# Side-chain swaps in a minibinder against a YceI-like protein

The target was a lipid/polyisoprenoid-binding YceI-like domain-containing protein from Actinomycetes.

Target sequence: MTSPMESVPQLSTLAGSWTLDPSRTSITFHTKGLWIFGVTGSFHTVEGTATVGDDGGITGRLVVDATSLNTKNGKRDEHLRSADFFDVQKYPTIVFTAAGARPADPGHVHLDGDLTVHGQTRPLTVPAEVVATDDTATVSAELLLDRSNWGMTYTKKGSRLATRVVINAVFVKS

Starting binder sequence: SYEEEIEELEKEYKMLAKNAKSSGNEEKVEKLGKKFEKLFDKLEEEGEEELKKKLQKIFKKFMKHFMDDDEFKWFFGND

Predicted starting complex, target first:
């Protein structure tokens, strides 16, 4: 029997070690610039790991390449890489570490951890959906983040602080 | 009406463009940009797609008066 039987899997059924597959993982962000024009961008991931204990406890780490930032506009990307924003020469990675997880609705968890961006670390709880098969788990999340919490306070020319971040991370059981 | 609000914003930017042009006008440009933002958000929330497009067209003309050529091309993809 390889499919769910109409029940939500408990986290303990995912016990083991998991490794991120960067090639199947996506991180996009959505905000606005020039007051009324949408800005969509992406980052590549570097690596990630997660460990699920027999009790369902989760720890993990996801490393994002901040230098891979791409909004499909060269001048904008240069500005976003600068000290006004991500300052990627000084802070080339974005890192999320999960210290624990709490089950929520069926198929959903709250990942309790810390997000480091722009050299500043802030606690962050990530509500995520987990869909797993025998050896693959997809973790999906959507967050609304205020970048000023990580010291990125540039707002000239109508650039918004609020940023919607969409994560689809694929992990493969080690 | 939203059409009247769009017309008022168009009049306001044209008046701003006619007066004195200097970098000291940044506060006025910012304030007017926020007015466009407020109206755009209302139109988006209400699904007024044609009025959104009209407002964006007018806003692009507004920005052309107050951005240098390179900055405008980069923001609007204009080749």
């Amino acid at each position: 029997m390889t499919s769910p039987m109409e029940s939500v899997p408990q986290l303990s059924t995912l016990a083991g070690s998991w490794t991120l597959d960067p090639s199947r993982t996506s991180i996009t962000f959505h905000t606005k610039g020039l007051w009324i024009f949408g800005v969509t961008g992406s980052f590549h991931t570097v690596e990630g790991t997660a460990t699920v204990g027999d009790d369902g406890g989760i720890t993990g780490r996801l490393v994002v390449d901040a230098t891979s930032l791409n909004t499909k506009n060269g001048k904008r990307d240069e500005h976003l890489r600068s000290a006004d924003f991500f300052d990627v020469q000084k802070y080339p990675t974005i890192v999320f570490t999960a210290a624990g997880a709490r089950p929520a609705d069926p198929g959903h968890v709250h990942l309790d951890g810390d997000l480091t961006v722009h050299g500043q670390t802030r606690p962050l709880t990530v509500p995520a959906e987990v869909v797993a098969t025998d050896d693959t788990a997809t973790v999906s999340a959507e967050l609304l983040l205020d970048r000023s919490n990580w010291g990125m306070t540039y707002t000239k020319k109508g650039s918004r602080l609020a940023t919607r971040v969409v994560i689809n991370a694929v992990f493969v059981k080690s | 009406s939203y059409e009247e609000e769009i017309e008022e914003l168009e009049k306001e930017y044209k008046m701003l463009a006619k007066n004195a042009k200097s970098s000291g006008n940044e506060e006025k440009v910012e304030k007017l940009g926020k007015k466009f933002e407020k109206l755009f958000d209302k139109l988006e929330e209400e699904g007024e797609e044609e009025l959104k497009k009209k407002l964006q067209k007018i806003f692009k003309k507004f920005m052309k008066h107050f951005m240098d050529d390179d900055e405008f091309k980069w923001f609007f993809g204009n080749d």

All structures and effects of sequence changes described here were computed, not measured.

## 1. p.Glu44Asp

The first trial shortened Glu44, in the binder's second helix, which formed a salt bridge with target Lys32. With p.Glu44Asp introduced, predicted affinity held about steady, and the starting design stayed in place. Asp44 kept the charge but found no lasting partner, suggesting that this bridge contributed little.

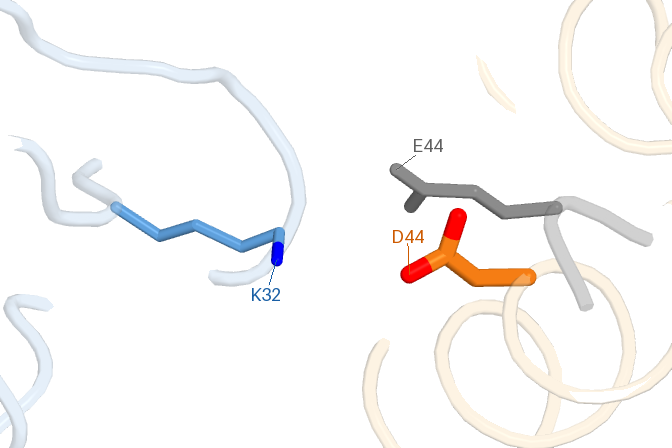
The p.Glu44Asp swap beside target Lys32, with the old side chain gray, the new one orange and target residues blue. These views use one predicted model apiece and draw its polar contacts as dashes; only those that persist from model to model count as bonds in the text.

## 2. p.Phe59Tyr

Binder Phe59, in the third helix, lay against a hydrophobic stretch of the target: Leu34, Trp35, Ile36 and Phe37. Adding a hydroxyl through p.Phe59Tyr made for a worse predicted binder, and the swap was dropped. The complex could not be modelled with confidence, leaving the new contacts unknown. A polar group may have been hard to accommodate among these nonpolar side chains.

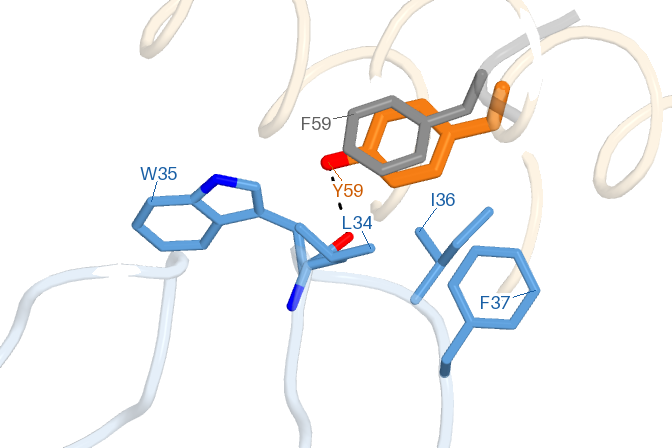
The p.Phe59Tyr swap with target Leu34, Trp35, Ile36 and Phe37.

## 3. p.Glu37Ala and p.Met63Phe

Binder Glu37, in the second helix, touched target Trp35 and formed a salt bridge with Arg160. Binder Met63, in the third, also touched Trp35. Together, p.Glu37Ala and p.Met63Phe moved predicted binding in neither direction, and were not kept.

Ala37 retained Trp35 but lost Arg160, while Phe63 reached both Trp35 and target Leu34. Added packing may have offset the lost bridge, or neither change may have mattered much.

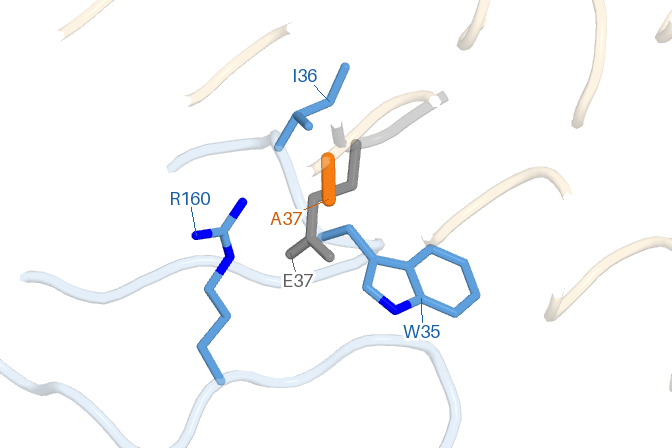
The p.Glu37Ala swap with target Trp35, Ile36 and Arg160.

## 4. p.Tyr13Met

Tyr13, in the binder's first helix, had no persistent contact with the target. The model indicated that p.Tyr13Met greatly strengthened the interface, and this became the best design so far.

Met13 did not engage the target either. Elsewhere, binder Phe36 gained contact with target Ile36, and binder Phe40 with target Lys32. Binder Trp74 left target Lys75 and gained a backbone hydrogen bond to Arg76. Flexible methionine may have let the helices settle differently, although the contacts did not establish why the gain was so large.

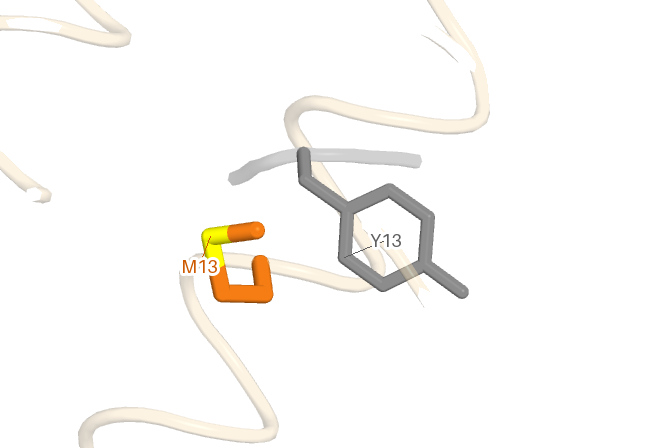
The p.Tyr13Met swap, with no target residue near enough to be drawn.

## 5. p.Gly33Arg

Binder Gly33, in the second helix, only grazed target Trp35. Under p.Gly33Arg, the modelled interface became weaker, so glycine stayed.

Arg33 rested against Trp35, but three binder neighbours lost contacts: Phe36 with target Ile36, Glu37 its packing with Arg160, and Phe40 with Lys32. A side chain here probably took up room that the helix needed to sit close to the target.

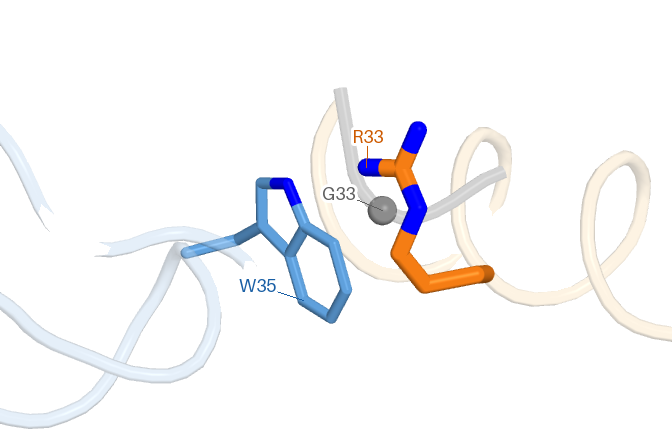
The p.Gly33Arg swap beside target Trp35.

## 6. p.Phe59Tyr

The p.Phe59Tyr swap was tried again, now alongside Met13, where binder Phe59 still touched target Leu34 through Phe37. It was predicted to come out far behind the best design so far and was discarded. Again no reliable arrangement of the complex emerged. The same direction in two backgrounds supported the idea that this hydrophobic site had no place for the hydroxyl.

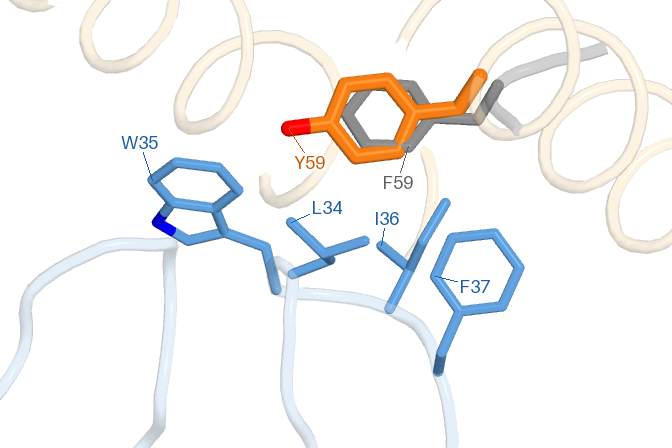
The p.Phe59Tyr swap amid target Leu34, Trp35, Ile36 and Phe37.

## 7. p.Trp74Glu

Binder Trp74, in the fourth helix, made backbone hydrogen bonds to target Asn73 and Arg76, lay against Arg76 and His79, and hydrogen-bonded to His79. With p.Trp74Glu introduced, predicted affinity rose, and the swap joined Met13 in the best design so far.

Glu74 preserved all those contacts and added packing against target Lys75, so the large ring was apparently dispensable. A long acidic side chain plausibly suited this basic target helix, although no salt bridge from Glu74 appeared.

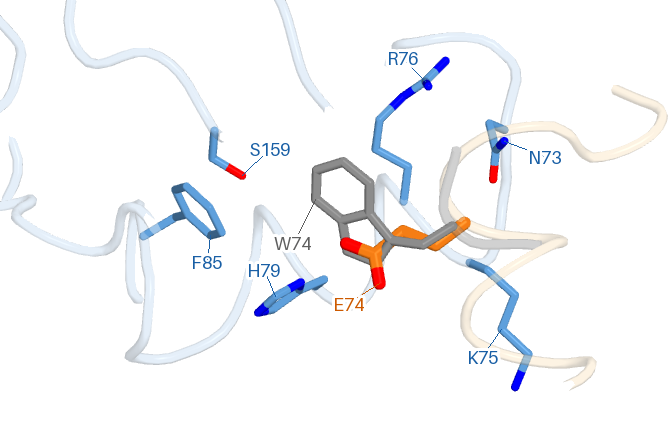
The p.Trp74Glu swap with target Asn73, Lys75, Arg76, His79, Phe85 and Ser159.

## 8. p.Gly33Ala and p.Phe59Ala

This trial added a methyl group at binder Gly33, at the edge of target Trp35, and removed the ring of binder Phe59 from target Leu34 through Phe37. The pair, p.Gly33Ala and p.Phe59Ala, made for a far worse predicted binder and was set aside.

Ala33 touched Trp35, while binder Val29 and Glu30 lost it. Ala59 reached only target Ile36 and Phe37, though binder Met63 gained Leu34 and Trp35. Crowding at position 33 and too little hydrophobic bulk at 59 were both plausible causes, and the trial could not separate them.

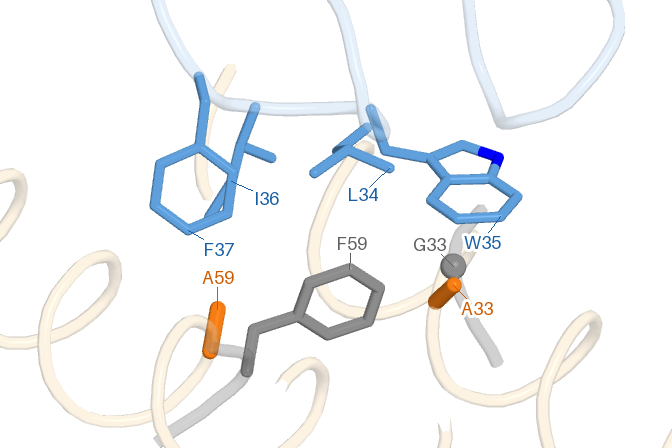
The p.Phe59Ala and p.Gly33Ala swaps with target Leu34, Trp35, Ile36 and Phe37.

## 9. p.Glu74Asp and p.Phe76Met

Both swaps fell in the binder's fourth helix, where Glu74 engaged target Asn73, Lys75, Arg76 and His79, and Phe76 lay against target Leu34 and Phe37. With p.Glu74Asp and p.Phe76Met, predicted binding moved downward, and neither was kept.

Asp74 formed a salt bridge with Lys75 but lost its other partners, and binder Asp70 lost its own bridge to that lysine. Met76 held only Leu34. Either the shorter reach of aspartate or the missing aromatic ring could have been responsible.

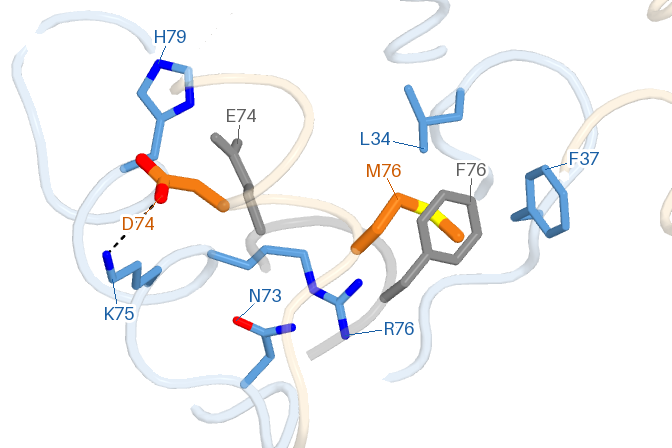
The p.Glu74Asp and p.Phe76Met swaps with target Leu34, Phe37, Asn73, Lys75, Arg76 and His79.

## 10. p.Asp41Glu and p.Leu55Val

Binder Asp41, in the second helix, formed a salt bridge with target Arg160, and binder Leu55, in the third, just brushed target Ile36. The model suggested that p.Asp41Glu with p.Leu55Val left the interface about as strong as before, and the pair was not adopted.

Glu41 kept the bridge and Val55 remained peripheral, which probably explained the tolerance. Binder Val29 and Phe36 lost their contacts with target Trp35 and Ile36, respectively, at no evident cost.

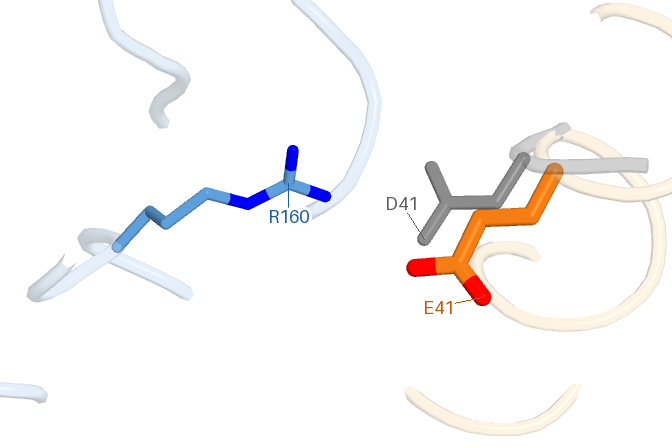
The p.Asp41Glu swap beside target Arg160.

## 11. p.Gly33Ile

Binder Gly33, still in marginal contact with target Trp35, next received a branched hydrophobic side chain. Under p.Gly33Ile, the interface was predicted to weaken, and glycine was retained.

Ile33 touched Trp35, but binder Val29 and Glu30 lost that ring, as in the design with Ala33. New contacts farther along the binder did not compensate. Since charged and nonpolar replacements had both fared worse, space seemed a likelier constraint than polarity.

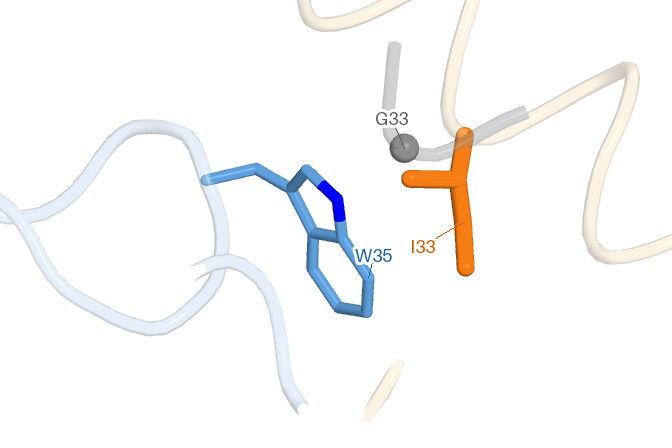
The p.Gly33Ile swap beside target Trp35.

## 12. p.Phe40His

Binder Phe40, in the second helix, rested on target Lys32 and Ile36. The p.Phe40His design was predicted to come out about level with the best design so far, which it did not replace.

His40 lost Lys32, still touched Ile36 and hydrogen-bonded to the Ile36 backbone, while binder Gln56 lost its bond to that backbone. One hydrogen bond had apparently been traded for another.

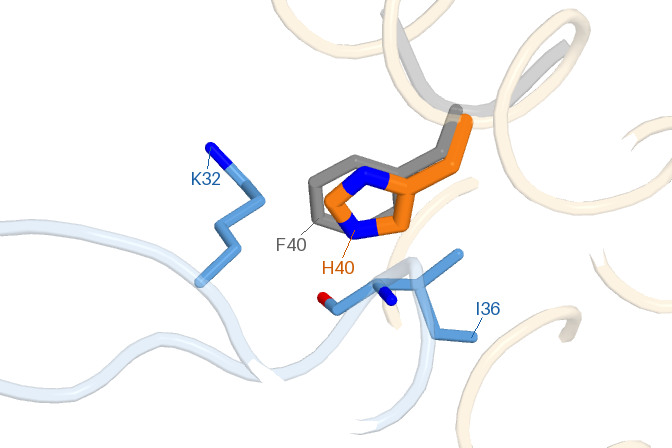
The p.Phe40His swap with target Lys32 and Ile36.

## 13. p.Glu71Ala

Binder Glu71, in the fourth helix, formed a salt bridge with Lys157 in a target loop. With p.Glu71Ala introduced, computed affinity fell, and the swap was dropped.

Ala71 had no lasting target contact. Binder Lys73 also lost its backbone hydrogen bond to target Asn73, and binder Glu74 lost hold of target His79. The bridge therefore seemed to help position the whole helix, which would explain why it mattered more than the one from Glu44.

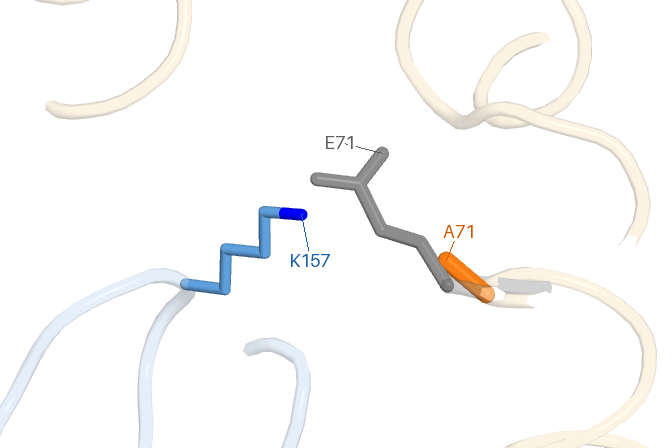
The p.Glu71Ala swap beside target Lys157.

## 14. p.Lys60Gln and p.Phe75Leu

Binder Lys60, in the third helix, skimmed target Phe37, while binder Phe75, in the fourth, nestled against target Gly33, Leu34 and Lys157. Together, p.Lys60Gln and p.Phe75Leu made for a worse predicted binder and were not carried forward.

Gln60 stayed marginal. Leu75 only brushed target Leu34, Asn73 and Arg76, and binder Asp70 lost its salt bridge to target Lys75. The contacts pointed toward loss of the broad aromatic ring, though neither swap was tried alone.

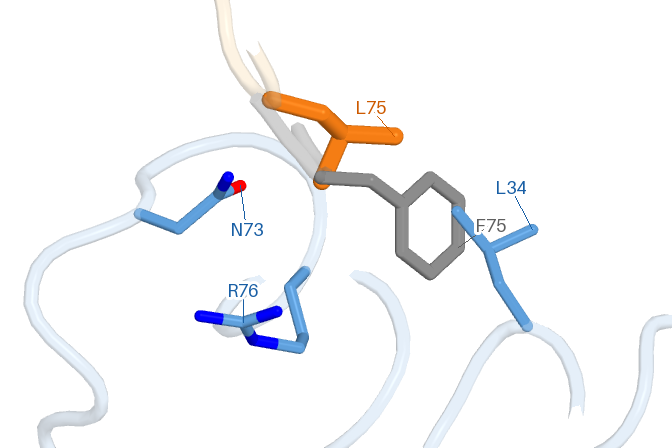
The p.Phe75Leu swap with target Leu34, Asn73 and Arg76, with the old binder overlaid on the new pose.

## 15. p.Val29Lys and p.Gln56His

Binder Val29, in the second helix, touched target Trp35. Binder Gln56, in the third, lay against target Ile36 and Phe37 and hydrogen-bonded to the Ile36 backbone. For p.Val29Lys with p.Gln56His, the predicted direction of binding was downward, and both were left behind.

His56 reproduced the glutamine's contacts, whereas Lys29 scarcely reached Trp35. Val29 had lost that contact harmlessly in trial 10, so the contacts alone did not explain the decline.

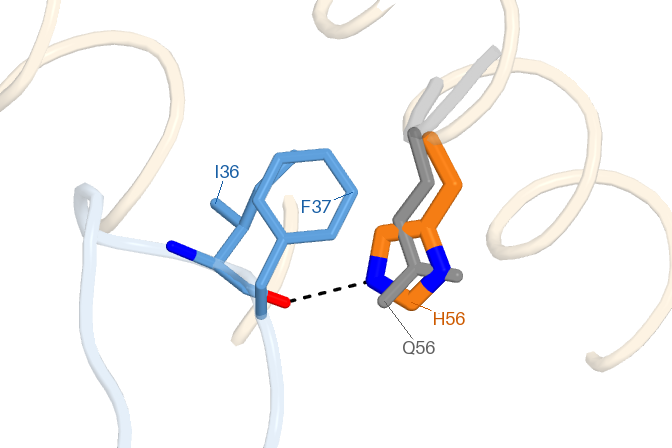
The p.Gln56His swap with target Ile36 and Phe37.

## 16. p.Glu5Gln and p.Phe59Leu

Glu5, in the binder's first helix, had no regular target partner, while binder Phe59 spanned target Leu34 through Phe37. The model indicated that p.Glu5Gln with p.Phe59Leu strengthened the interface, and both entered the best design so far.

Gln5 stayed clear of the target. Leu59 touched only Ile36 and Phe37, while binder Met63 gained target Trp35 and binder Val29 lost it. Ala59 had reached the same two residues, but leucine may have filled the space better while staying nonpolar. A contribution from the neutralized charge at position 5 could not be excluded.

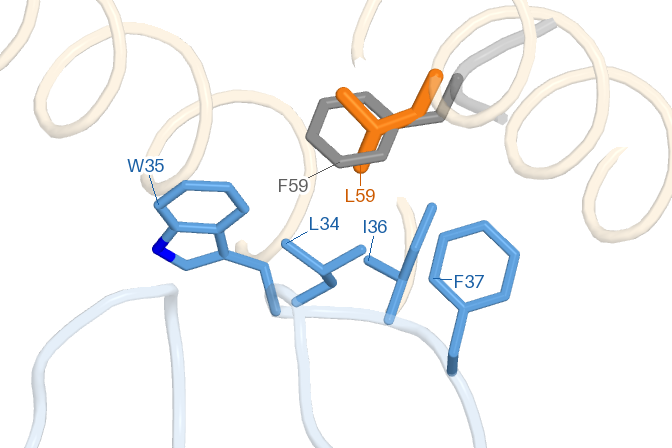
The p.Phe59Leu swap with target Leu34, Trp35, Ile36 and Phe37.

## 17. p.Glu30Asp

Binder Glu30, in the second helix, touched target Trp35 and hydrogen-bonded to the backbone of target Lys157. Under p.Glu30Asp, the modelled interface became neither clearly stronger nor weaker, and glutamate stayed. The shorter Asp30 kept Trp35 but lost the hydrogen bond, which was probably of little importance.

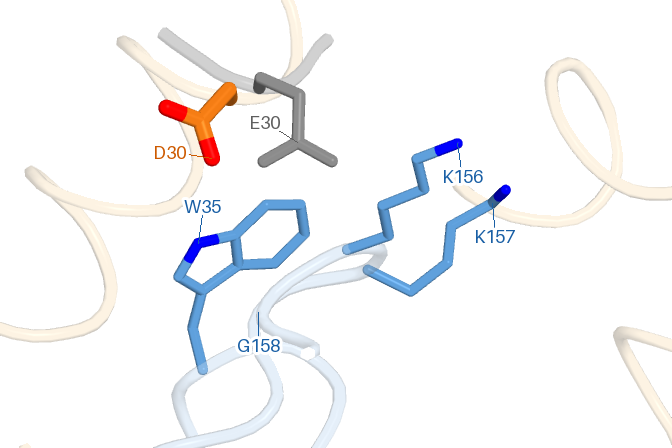
The p.Glu30Asp swap with target Trp35, Lys156, Lys157 and Gly158.

## The resulting design and what the target favored

The best design overall came from trial 16 and carried p.Glu5Gln, p.Tyr13Met, p.Phe59Leu and p.Trp74Glu. Its interface was modelled with confidence, and it was predicted to bind far better than the starting design.

Final binder sequence: SYEEQIEELEKEMKMLAKNAKSSGNEEKVEKLGKKFEKLFDKLEEEGEEELKKKLQKILKKFMKHFMDDDEFKEFFGND

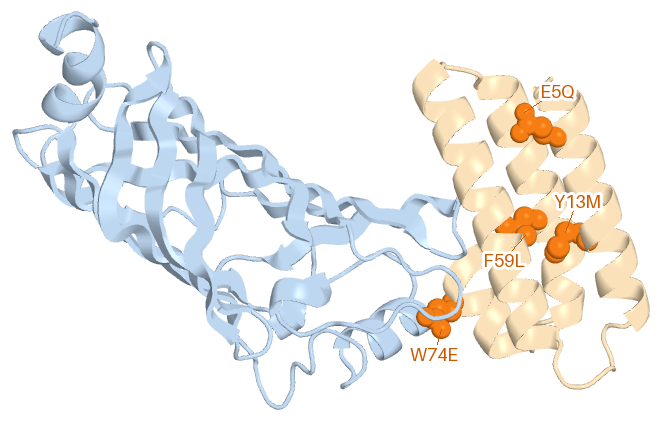
The final complex, with the target pale blue, the binder pale orange and side chains that differ from the start shown as orange spheres.

The predictions favored a nonpolar surface around target Leu34 through Phe37, supplied by binder Phe36, Phe40, Leu59, Met63, Met67, Phe75 and Phe76. Position 59 appeared to need a substantial hydrophobic side chain, while position 40 also accepted histidine. Paired swaps tentatively supported keeping the rings at 75 and 76, along with Val29 and Gln56. Away from the interface, methionine was strongly preferred to tyrosine at 13.

Against the target's basic residues, the predictions favored an acidic fourth helix, with binder Glu71 bridging to target Lys157 and binder Glu74 reaching Lys75, Arg76 and His79. The acidic side chains at binder positions 30, 41 and 44 tolerated changes in length. The changes most clearly disfavored were tyrosine at 59, loss of the acid at 71, and an added side chain at binder position 33, where glycine seemed to leave room for target Trp35.